# Residue replacements in a minibinder against a DUF4180 domain-containing protein

The target was a bacterial DUF4180 domain-containing protein.

Target sequence: MPAFEHDAGMIALPANRLDAAFFQLRSGVAGAVLQKFINYRLRVALLGDITPWLAQSNALQDFVREANRGEQVWFLPSLAELEQRLGA

Starting binder sequence: MKKESLPLLKGYSVDEIIEAYEKAKKGGFVELDGDNIIPIGEYISDSKIPVVKFSFDEEKNKLYAEPIPLN

In silico complex, binder last:
Amino acid sequence: MPAFEHDAGMIALPANRLDAAFFQLRSGVAGAVLQKFINYRLRVALLGDITPWLAQSNALQDFVREANRGEQVWFLPSLAELEQRLGA
Amino acid sequence: MKKESLPLLKGYSVDEIIEAYEKAKKGGFVELDGDNIIPIGEYISDSKIPVVKFSFDEEKNKLYAEPIPLN
């Protein structure tokens, strides 16, 4: 039974309201934003369909795949998937 | 030339979103309206610190933050 051993919070954001620069990895925005969340001890879930962005960028596909394997940043279709992931 | 504020959501910087998160985590529903971050309700729970979910209301053209309880 996993317990939350530290006080990291989680924020869930609507992916369709993200600034477009976030998805354009060469802008550096995603890295800077995520570093700020790490420094603040916040995990982040981005909820929604990002298929149009994924279709345009192999680098973004790789980034999303790697992020979803970790615990700091998750790209998920909806709140239901987030609840399932947190309950597992 | 460095910017002190990183954009995260359309119309909102990372710092503004973190401020709204902290307010929502402490007790409830938060409305973000331009530069204003306004608590608009209370939620009190004995359970663990919840996820704070942001959503955009297209009819009101406003962003909201609310705690989501975990079971």
């Amino acid at each position: 039974m996993p317990a939350f051993e530290h006080d990291a919070g989680m924020i869930a954001l609507p992916a369709n309201r993200l600034d477009a620069a976030f998805f354009q990895l060469r802008s550096g925005v995603a890295g800077a934003v995520l570093q700020k969340f790490i420094n603040y001890r916040l995990r982040v879930a981005l909820l929604g369909d990002i298929t149009p962005w994924l279709a345009q960028s192999n680098a973004l596909q790789d980034f999303v795949r790697e992020a979803n394997r970790g615990e700091q940043v998750w790209f998920l279709p909806s709140l239901a998937e987030l609840e399932q992931r947190l309950g597992a | 030339m460095k910017k002190e504020s990183l954009p995260l959501l359309k119309g909102y910087s990372v710092d503004e979103i973190i401020e709204a998160y902290e307010k929502a985590k402490k007790g409830g529903f938060v409305e973000l309206d331009g530069d204003n971050i306004i608590p608009i309700g209370e939620y009190i729970s004995d359970s663990k610190i919840p996820v704070v979910k942001f959503s955009f209301d297209e009819e009101k053209n406003k962003l909201y933050a609310e705690p989501i309880p975990l079971n």

All structures and binding outcomes described here were predicted by a model, and none was measured experimentally.

## Round 1: L6F

The binder replacement L6F left predicted binding unchanged. In a binder loop, Leu6 had rested against target Ala32 and Val33, whereas phenylalanine met target Asp19 and Val29. The ring apparently traded one patch for another of similar value, and the starting design remained the current lead.

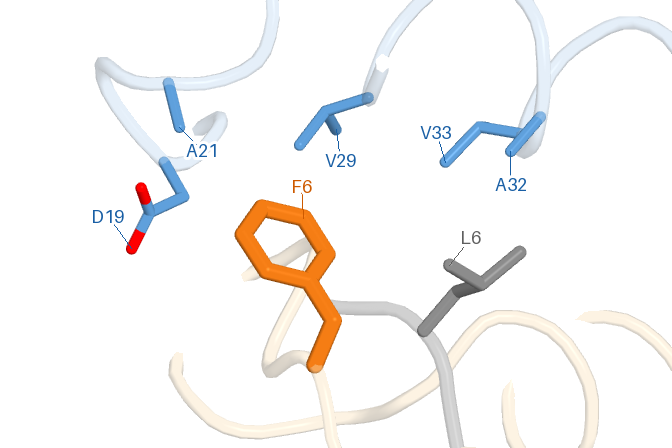
L6F, with the old side chain gray, the new one orange, and target Asp19, Val29, Ala32 and Val33 blue. In every panel, a dashed line is a polar contact in that particular model; the text counts only contacts that most of the models share.

## Round 2: L9W

L9W reduced predicted binding and was discarded. Tryptophan kept this loop position's contacts with target Leu13, Arg17 and Leu18, reached target Pro14 and hydrogen-bonded to the Arg17 backbone. However, binder Lys10 lost its hold on Arg17, suggesting that the bulky ring displaced its neighbor.

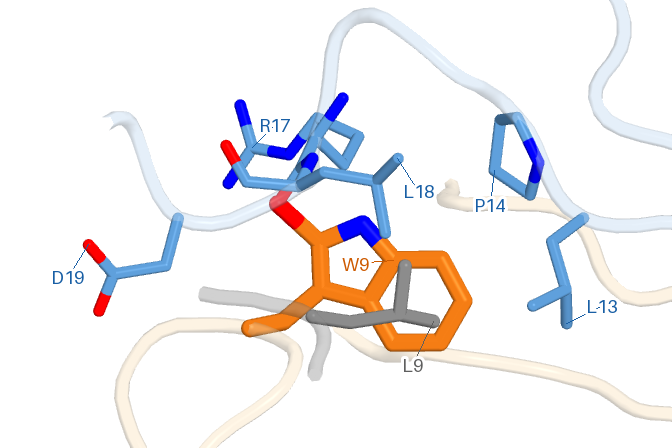
L9W beside target Leu13, Pro14, Arg17 and Leu18.

## Round 3: S47K and P50R

With S47K and P50R, the design was more likely to bind, by the model, and became the current lead. Binder position 47 made no lasting target contact. In the third strand, Pro50 had only grazed target Met10, while Arg50 formed a backbone hydrogen bond with it. Proline lacks an amide hydrogen, so removing it may have eased strand pairing, although neither replacement was tested alone.

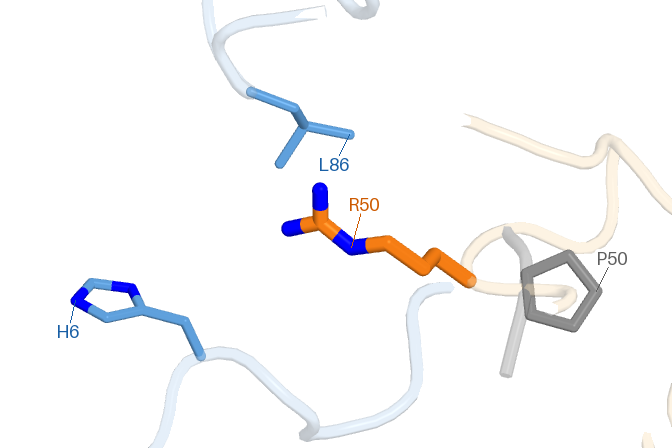
P50R with target His6 and Leu86.

## Round 4: L6F, R50N and F56D

Together, L6F, R50N and F56D were expected to reduce affinity and were dropped. Binder position 6 lost contact with target Ala32 and Val33, while Asn50 preserved the backbone bond to target Met10. Asp56 gained a salt bridge to target Arg17, which perhaps could not offset the lost nonpolar surface.

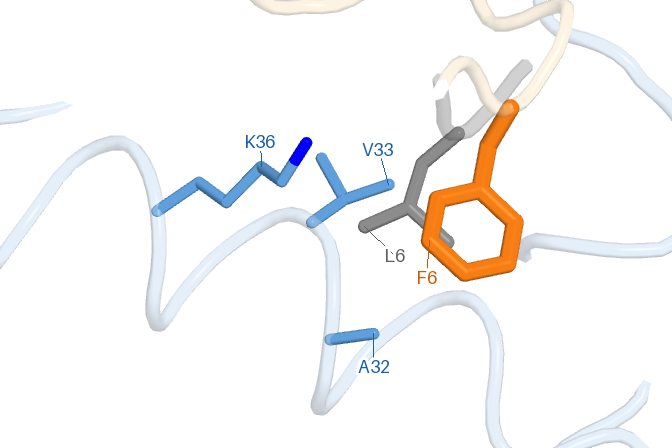
L6F near target Ala32, Val33 and Lys36.

## Round 5: S5D, E22I and G28N

S5D, E22I and G28N improved predicted binding, and all were carried forward. The contacts did not explain why. Binder positions 5 and 28 had no steady target partner, and Ile22, in the first helix, gave up glutamate's hydrogen bond and packing with target Tyr40. Elsewhere, binder Leu9 reached target Pro14.

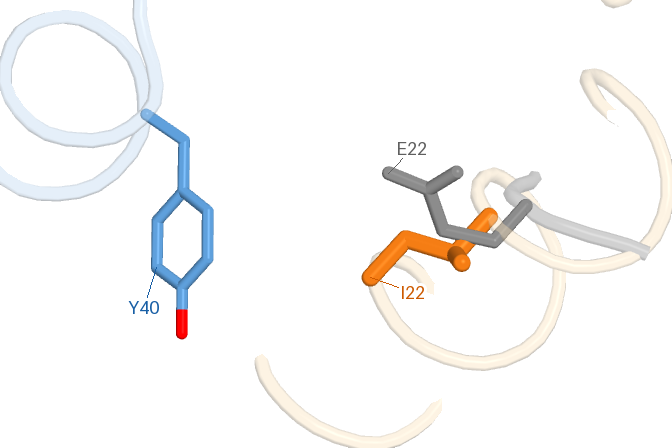
E22I and target Tyr40.

## Round 6: K53L

After K53L, predicted binding was about the same, so the current lead stood. Binder Lys53, in the third strand, had lain against target Ala12 and Leu79. Leucine only brushed these and target Leu47, so its greater hydrophobicity seemed to go unused.

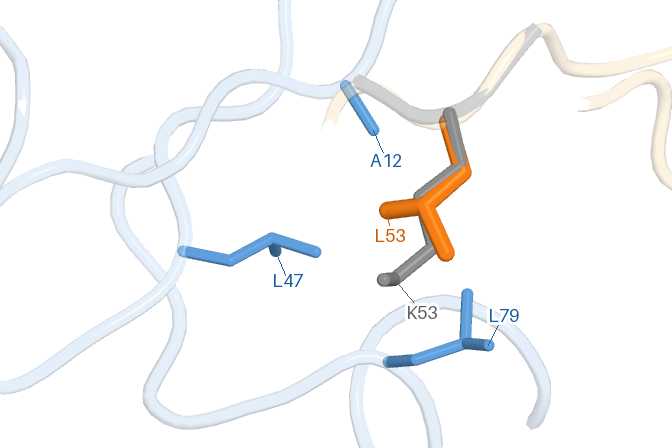
K53L among target Ala12, Leu47 and Leu79.

## Round 7: L8E, F56E and L70R

L8E, F56E and L70R greatly reduced predicted binding and were rejected. The model could not place the binder reliably. Binder Leu8 had occupied a hydrophobic pocket of target Leu13, Leu18, Val33 and Phe37, while Phe56 had touched target Arg17 and Leu70 target Glu83. Burying a charge in that pocket was a plausible cause, though not an isolated one.

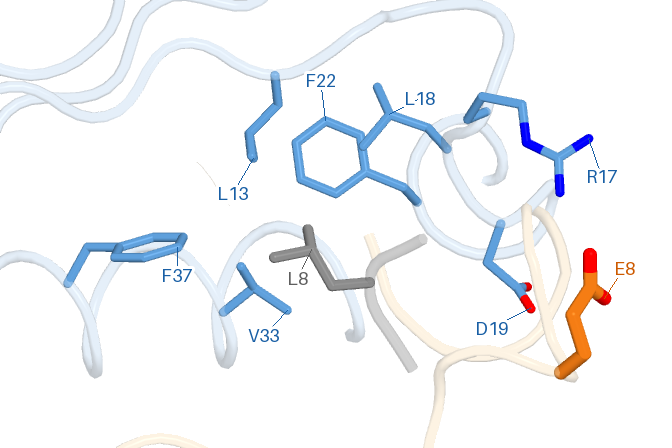
L8E laid onto the earlier pose, with target Leu13, Leu18, Val33 and Phe37.

## Round 8: L6S and L9F

The pair L6S and L9F made binding less likely, by the model, and was not kept. Binder Ser6 hydrogen-bonded to target Lys36 but lost leucine's contacts with target Ala32 and Val33. Phe9 retained target Leu13, Arg17 and Leu18, but not Pro14. Either replacement could have loosened the loop's nonpolar fit.

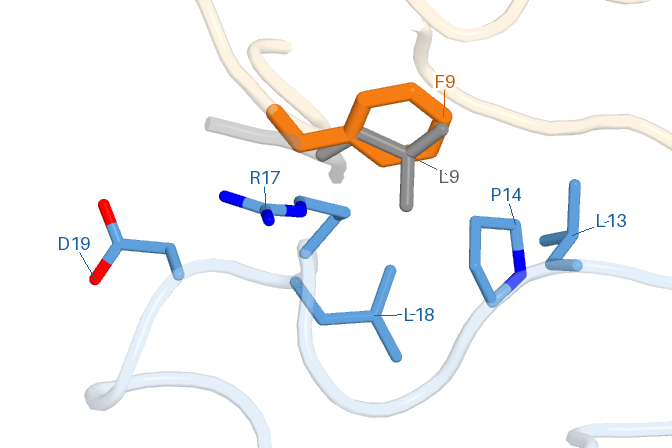
L9F beside target Leu13, Pro14, Arg17 and Leu18.

## Round 9: K53E and F54W

K53E with F54W was expected to reduce affinity sharply and was discarded. No dependable complex emerged. Binder Phe54 had sat against target Ile11 and Leu13 and paired its backbone with target Ala12. Tryptophan may have been too large there, or glutamate poorly suited to nonpolar target Ala12 and Leu79.

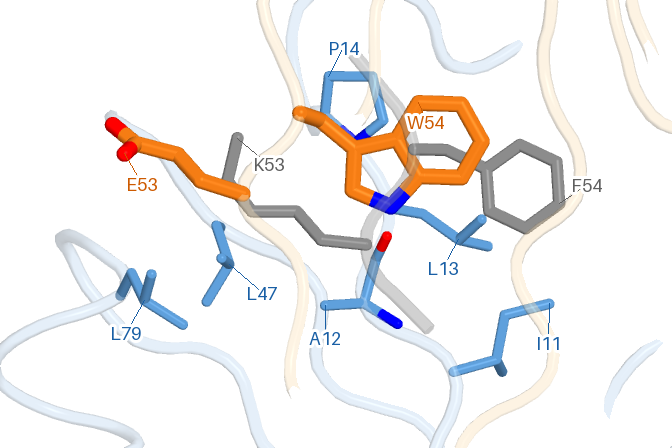
F54W and K53E laid onto the earlier pose, with target Ile11, Ala12, Leu13 and Leu79.

## Round 10: V52Y and F56W

With V52Y and F56W, predicted binding fell steeply, and neither was retained. The binder's position became uncertain. Its Val52 had formed backbone hydrogen bonds with target Met10 and Ala12, and its Phe56 had leaned on target Arg17. Larger rings at either site may have disturbed the strand pairing.

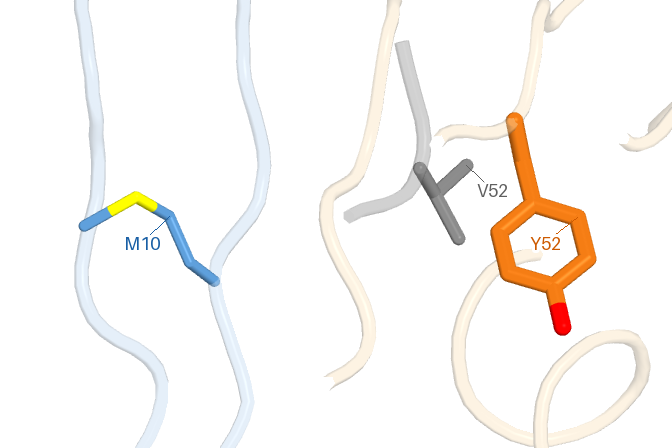
V52Y next to target Met10.

## Round 11: K10Y, Y43K and F56Y

K10Y, Y43K and F56Y reduced predicted binding, leaving the current lead in place. Binder Tyr10 removed a like-charge pairing with target Arg17 and still hydrogen-bonded to it, but no longer backbone to backbone. Binder Tyr56 lost phenylalanine's contact with that arginine, and position 43 stayed outside the interface. A looser grip on Arg17 may have outweighed the electrostatic relief.

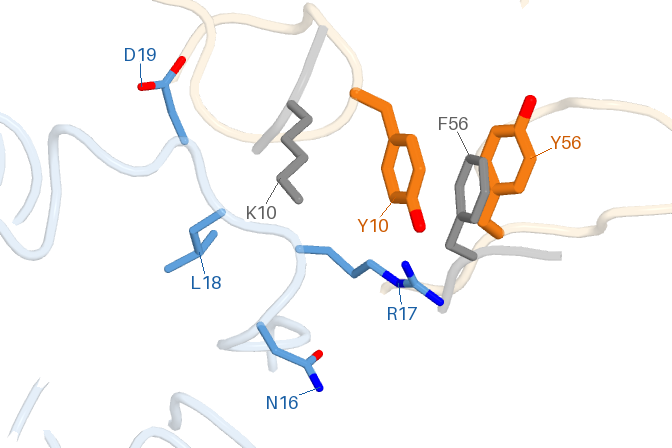
K10Y and F56Y around target Asn16, Arg17, Leu18 and Asp19.

## Round 12: I18V

I18V made no clear difference to predicted binding and was not adopted. In the binder's first helix, valine kept isoleucine's contacts with target Phe37 and Tyr40 and added target Leu42, so a smaller branched side chain appeared sufficient. Binder Lys10 lost its backbone bond to target Arg17, possibly offset by new polar contacts elsewhere.

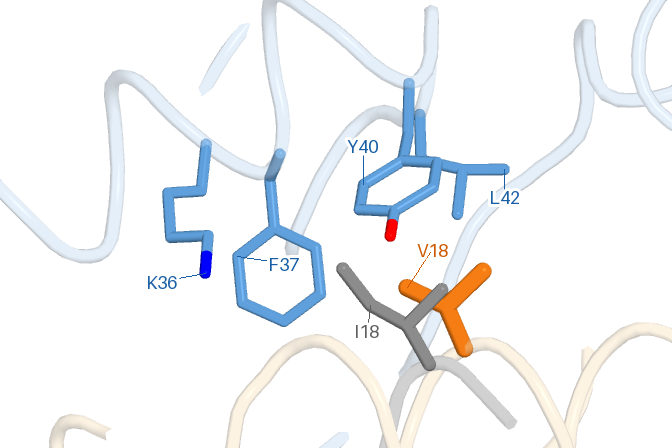
I18V facing target Phe37, Tyr40 and Leu42.

## Round 13: L9Y

L9Y left the design far less likely to bind, by the model, and was rejected. Leucine had nestled among target Leu13, Pro14, Arg17 and Leu18, whereas tyrosine merely skimmed target Asp19. Binder Leu8 and Lys10 lost their backbone bonds to the target, suggesting that the large, polar-tipped ring unseated the loop.

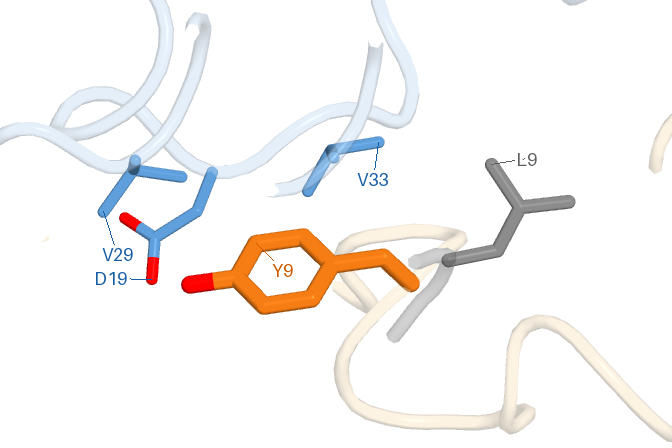
L9Y, with the old binder laid onto the new pose, near target Asp19, Val29 and Val33.

## Round 14: L8R and F56R

Combining L8R and F56R caused a large drop in predicted binding, and both were discarded. The model found no reliable bound arrangement. Binder Arg8 would have brought charge into the hydrophobic pocket, and Arg56 would have faced the like charge of target Arg17. Either could have been responsible.

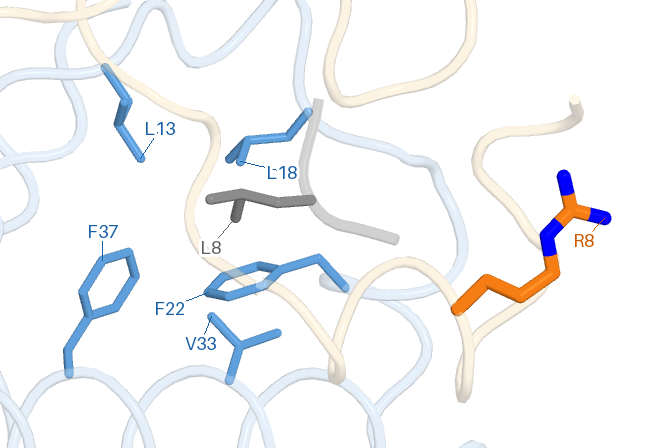
L8R laid onto the earlier pose, with target Leu13, Leu18, Phe22, Val33 and Phe37.

## Round 15: P7G and K10F

P7G and K10F were expected to reduce affinity and were set aside. Glycine kept little of proline's contact with target Asp19 and probably made the binder loop more flexible. Phe10 still touched target Arg17 but, like tyrosine earlier, lacked the backbone-to-backbone bond.

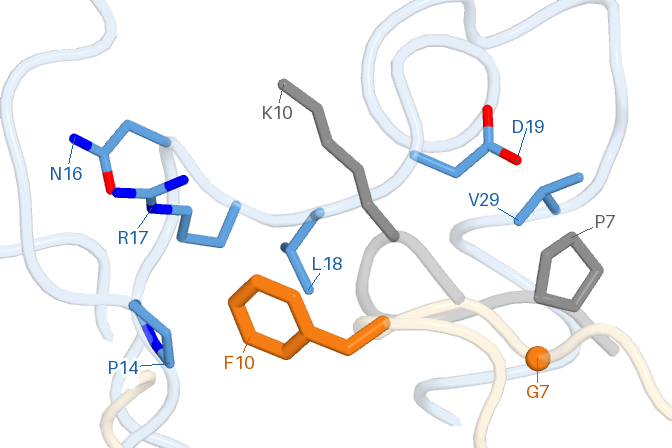
K10F and P7G near target Arg17, Leu18 and Asp19.

## Round 16: L8Y and Y21Q

L8Y and Y21Q strongly reduced predicted binding and were not kept. The complex could not be modelled with confidence. Tyrosine may have been too bulky or polar for the pocket that held binder Leu8, while glutamine removed a ring in the first helix that had covered target Ile11 and Leu42.

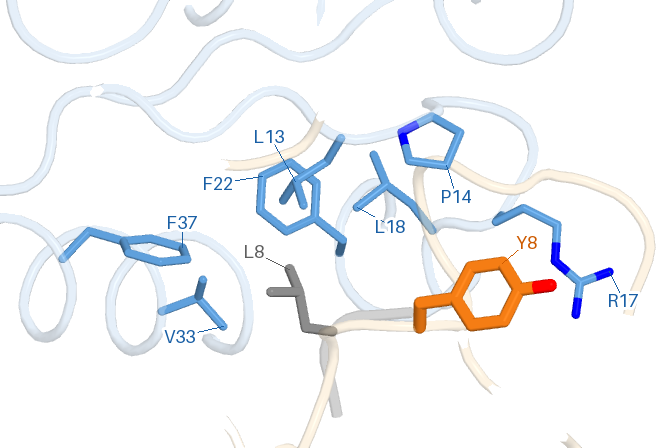
L8Y laid onto the earlier pose, with target Leu13, Leu18, Phe22, Val33 and Phe37.

## Round 17: L9K

L9K made binding less likely, by the model, and the current lead was retained. Lysine contacted target Arg17 and formed a backbone bond with it, but lost target Leu13, Pro14 and Leu18. Binder Leu6 also left target Ala32 and Val33, consistent with the loop shifting to keep a charge off nonpolar surface.

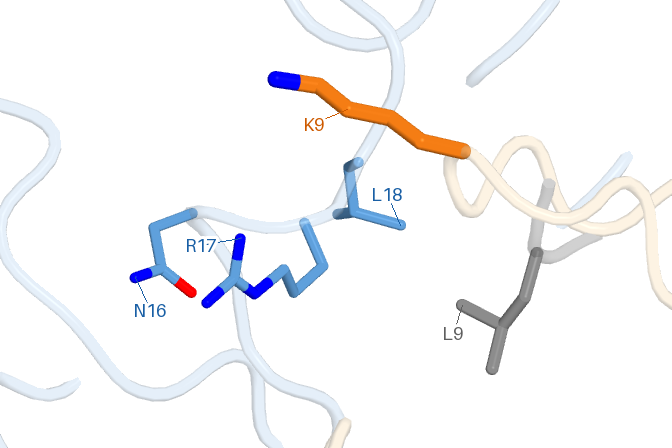
L9K, with the old binder laid onto the new pose, near target Asn16, Arg17 and Leu18.

## Round 18: I68L

I68L was expected to enhance affinity and was carried forward. In the binder's fourth strand, isoleucine had made no persistent target contact, whereas leucine met target Leu79, plausibly because it branches farther from the backbone. Binder Leu8 also reached target Phe22, while Arg50 lost its backbone bond to target Met10, which therefore seemed dispensable.

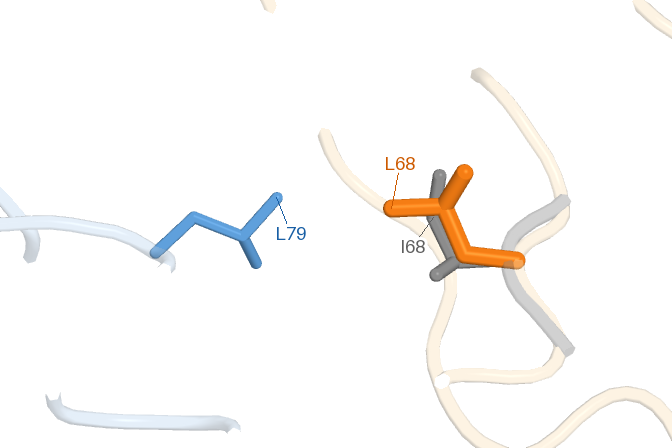
I68L beside target Leu79.

## What the predictions favor

The best design came from round 18 and carried S5D, E22I, G28N, S47K, P50R and I68L. Its predicted binding was greatly improved over the start, and its interface was modelled with confidence.

Final binder sequence: MKKEDLPLLKGYSVDEIIEAYIKAKKGNFVELDGDNIIPIGEYISDKKIRVVKFSFDEEKNKLYAEPLPLN

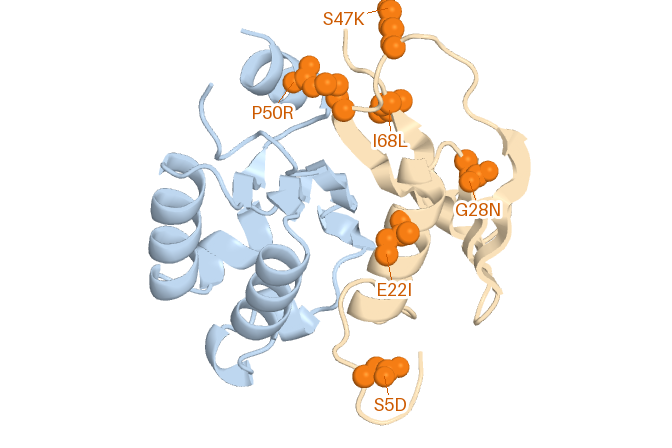
The final complex, with the target pale blue, the binder pale orange and side chains that differ from the start as orange spheres.

The predictions favored a binder loop with leucine at positions 8 and 9, covering the hydrophobic surface around target Leu13 and Leu18. Binder Leu6 and Pro7 added packing, and Lys10 was acceptable beside target Arg17 despite its charge. In the binder helix, Val14, Ile18 (or valine) and Tyr21 supplied nonpolar contact, while Asp15 paired with target Lys36. Binder Val52 and Phe54 bonded to the target's strand backbone, Phe56 rested on target Arg17, and Leu68 extended the interface to target Leu79.

The predictions argued against charged or aromatic side chains at binder positions 8 and 9, and against larger rings at 52, 54 and 56, although only position 9 was tested alone. Overall, they favored close-fitting nonpolar side chains over added bulk, and a new hydrogen bond or salt bridge did not by itself ensure a gain.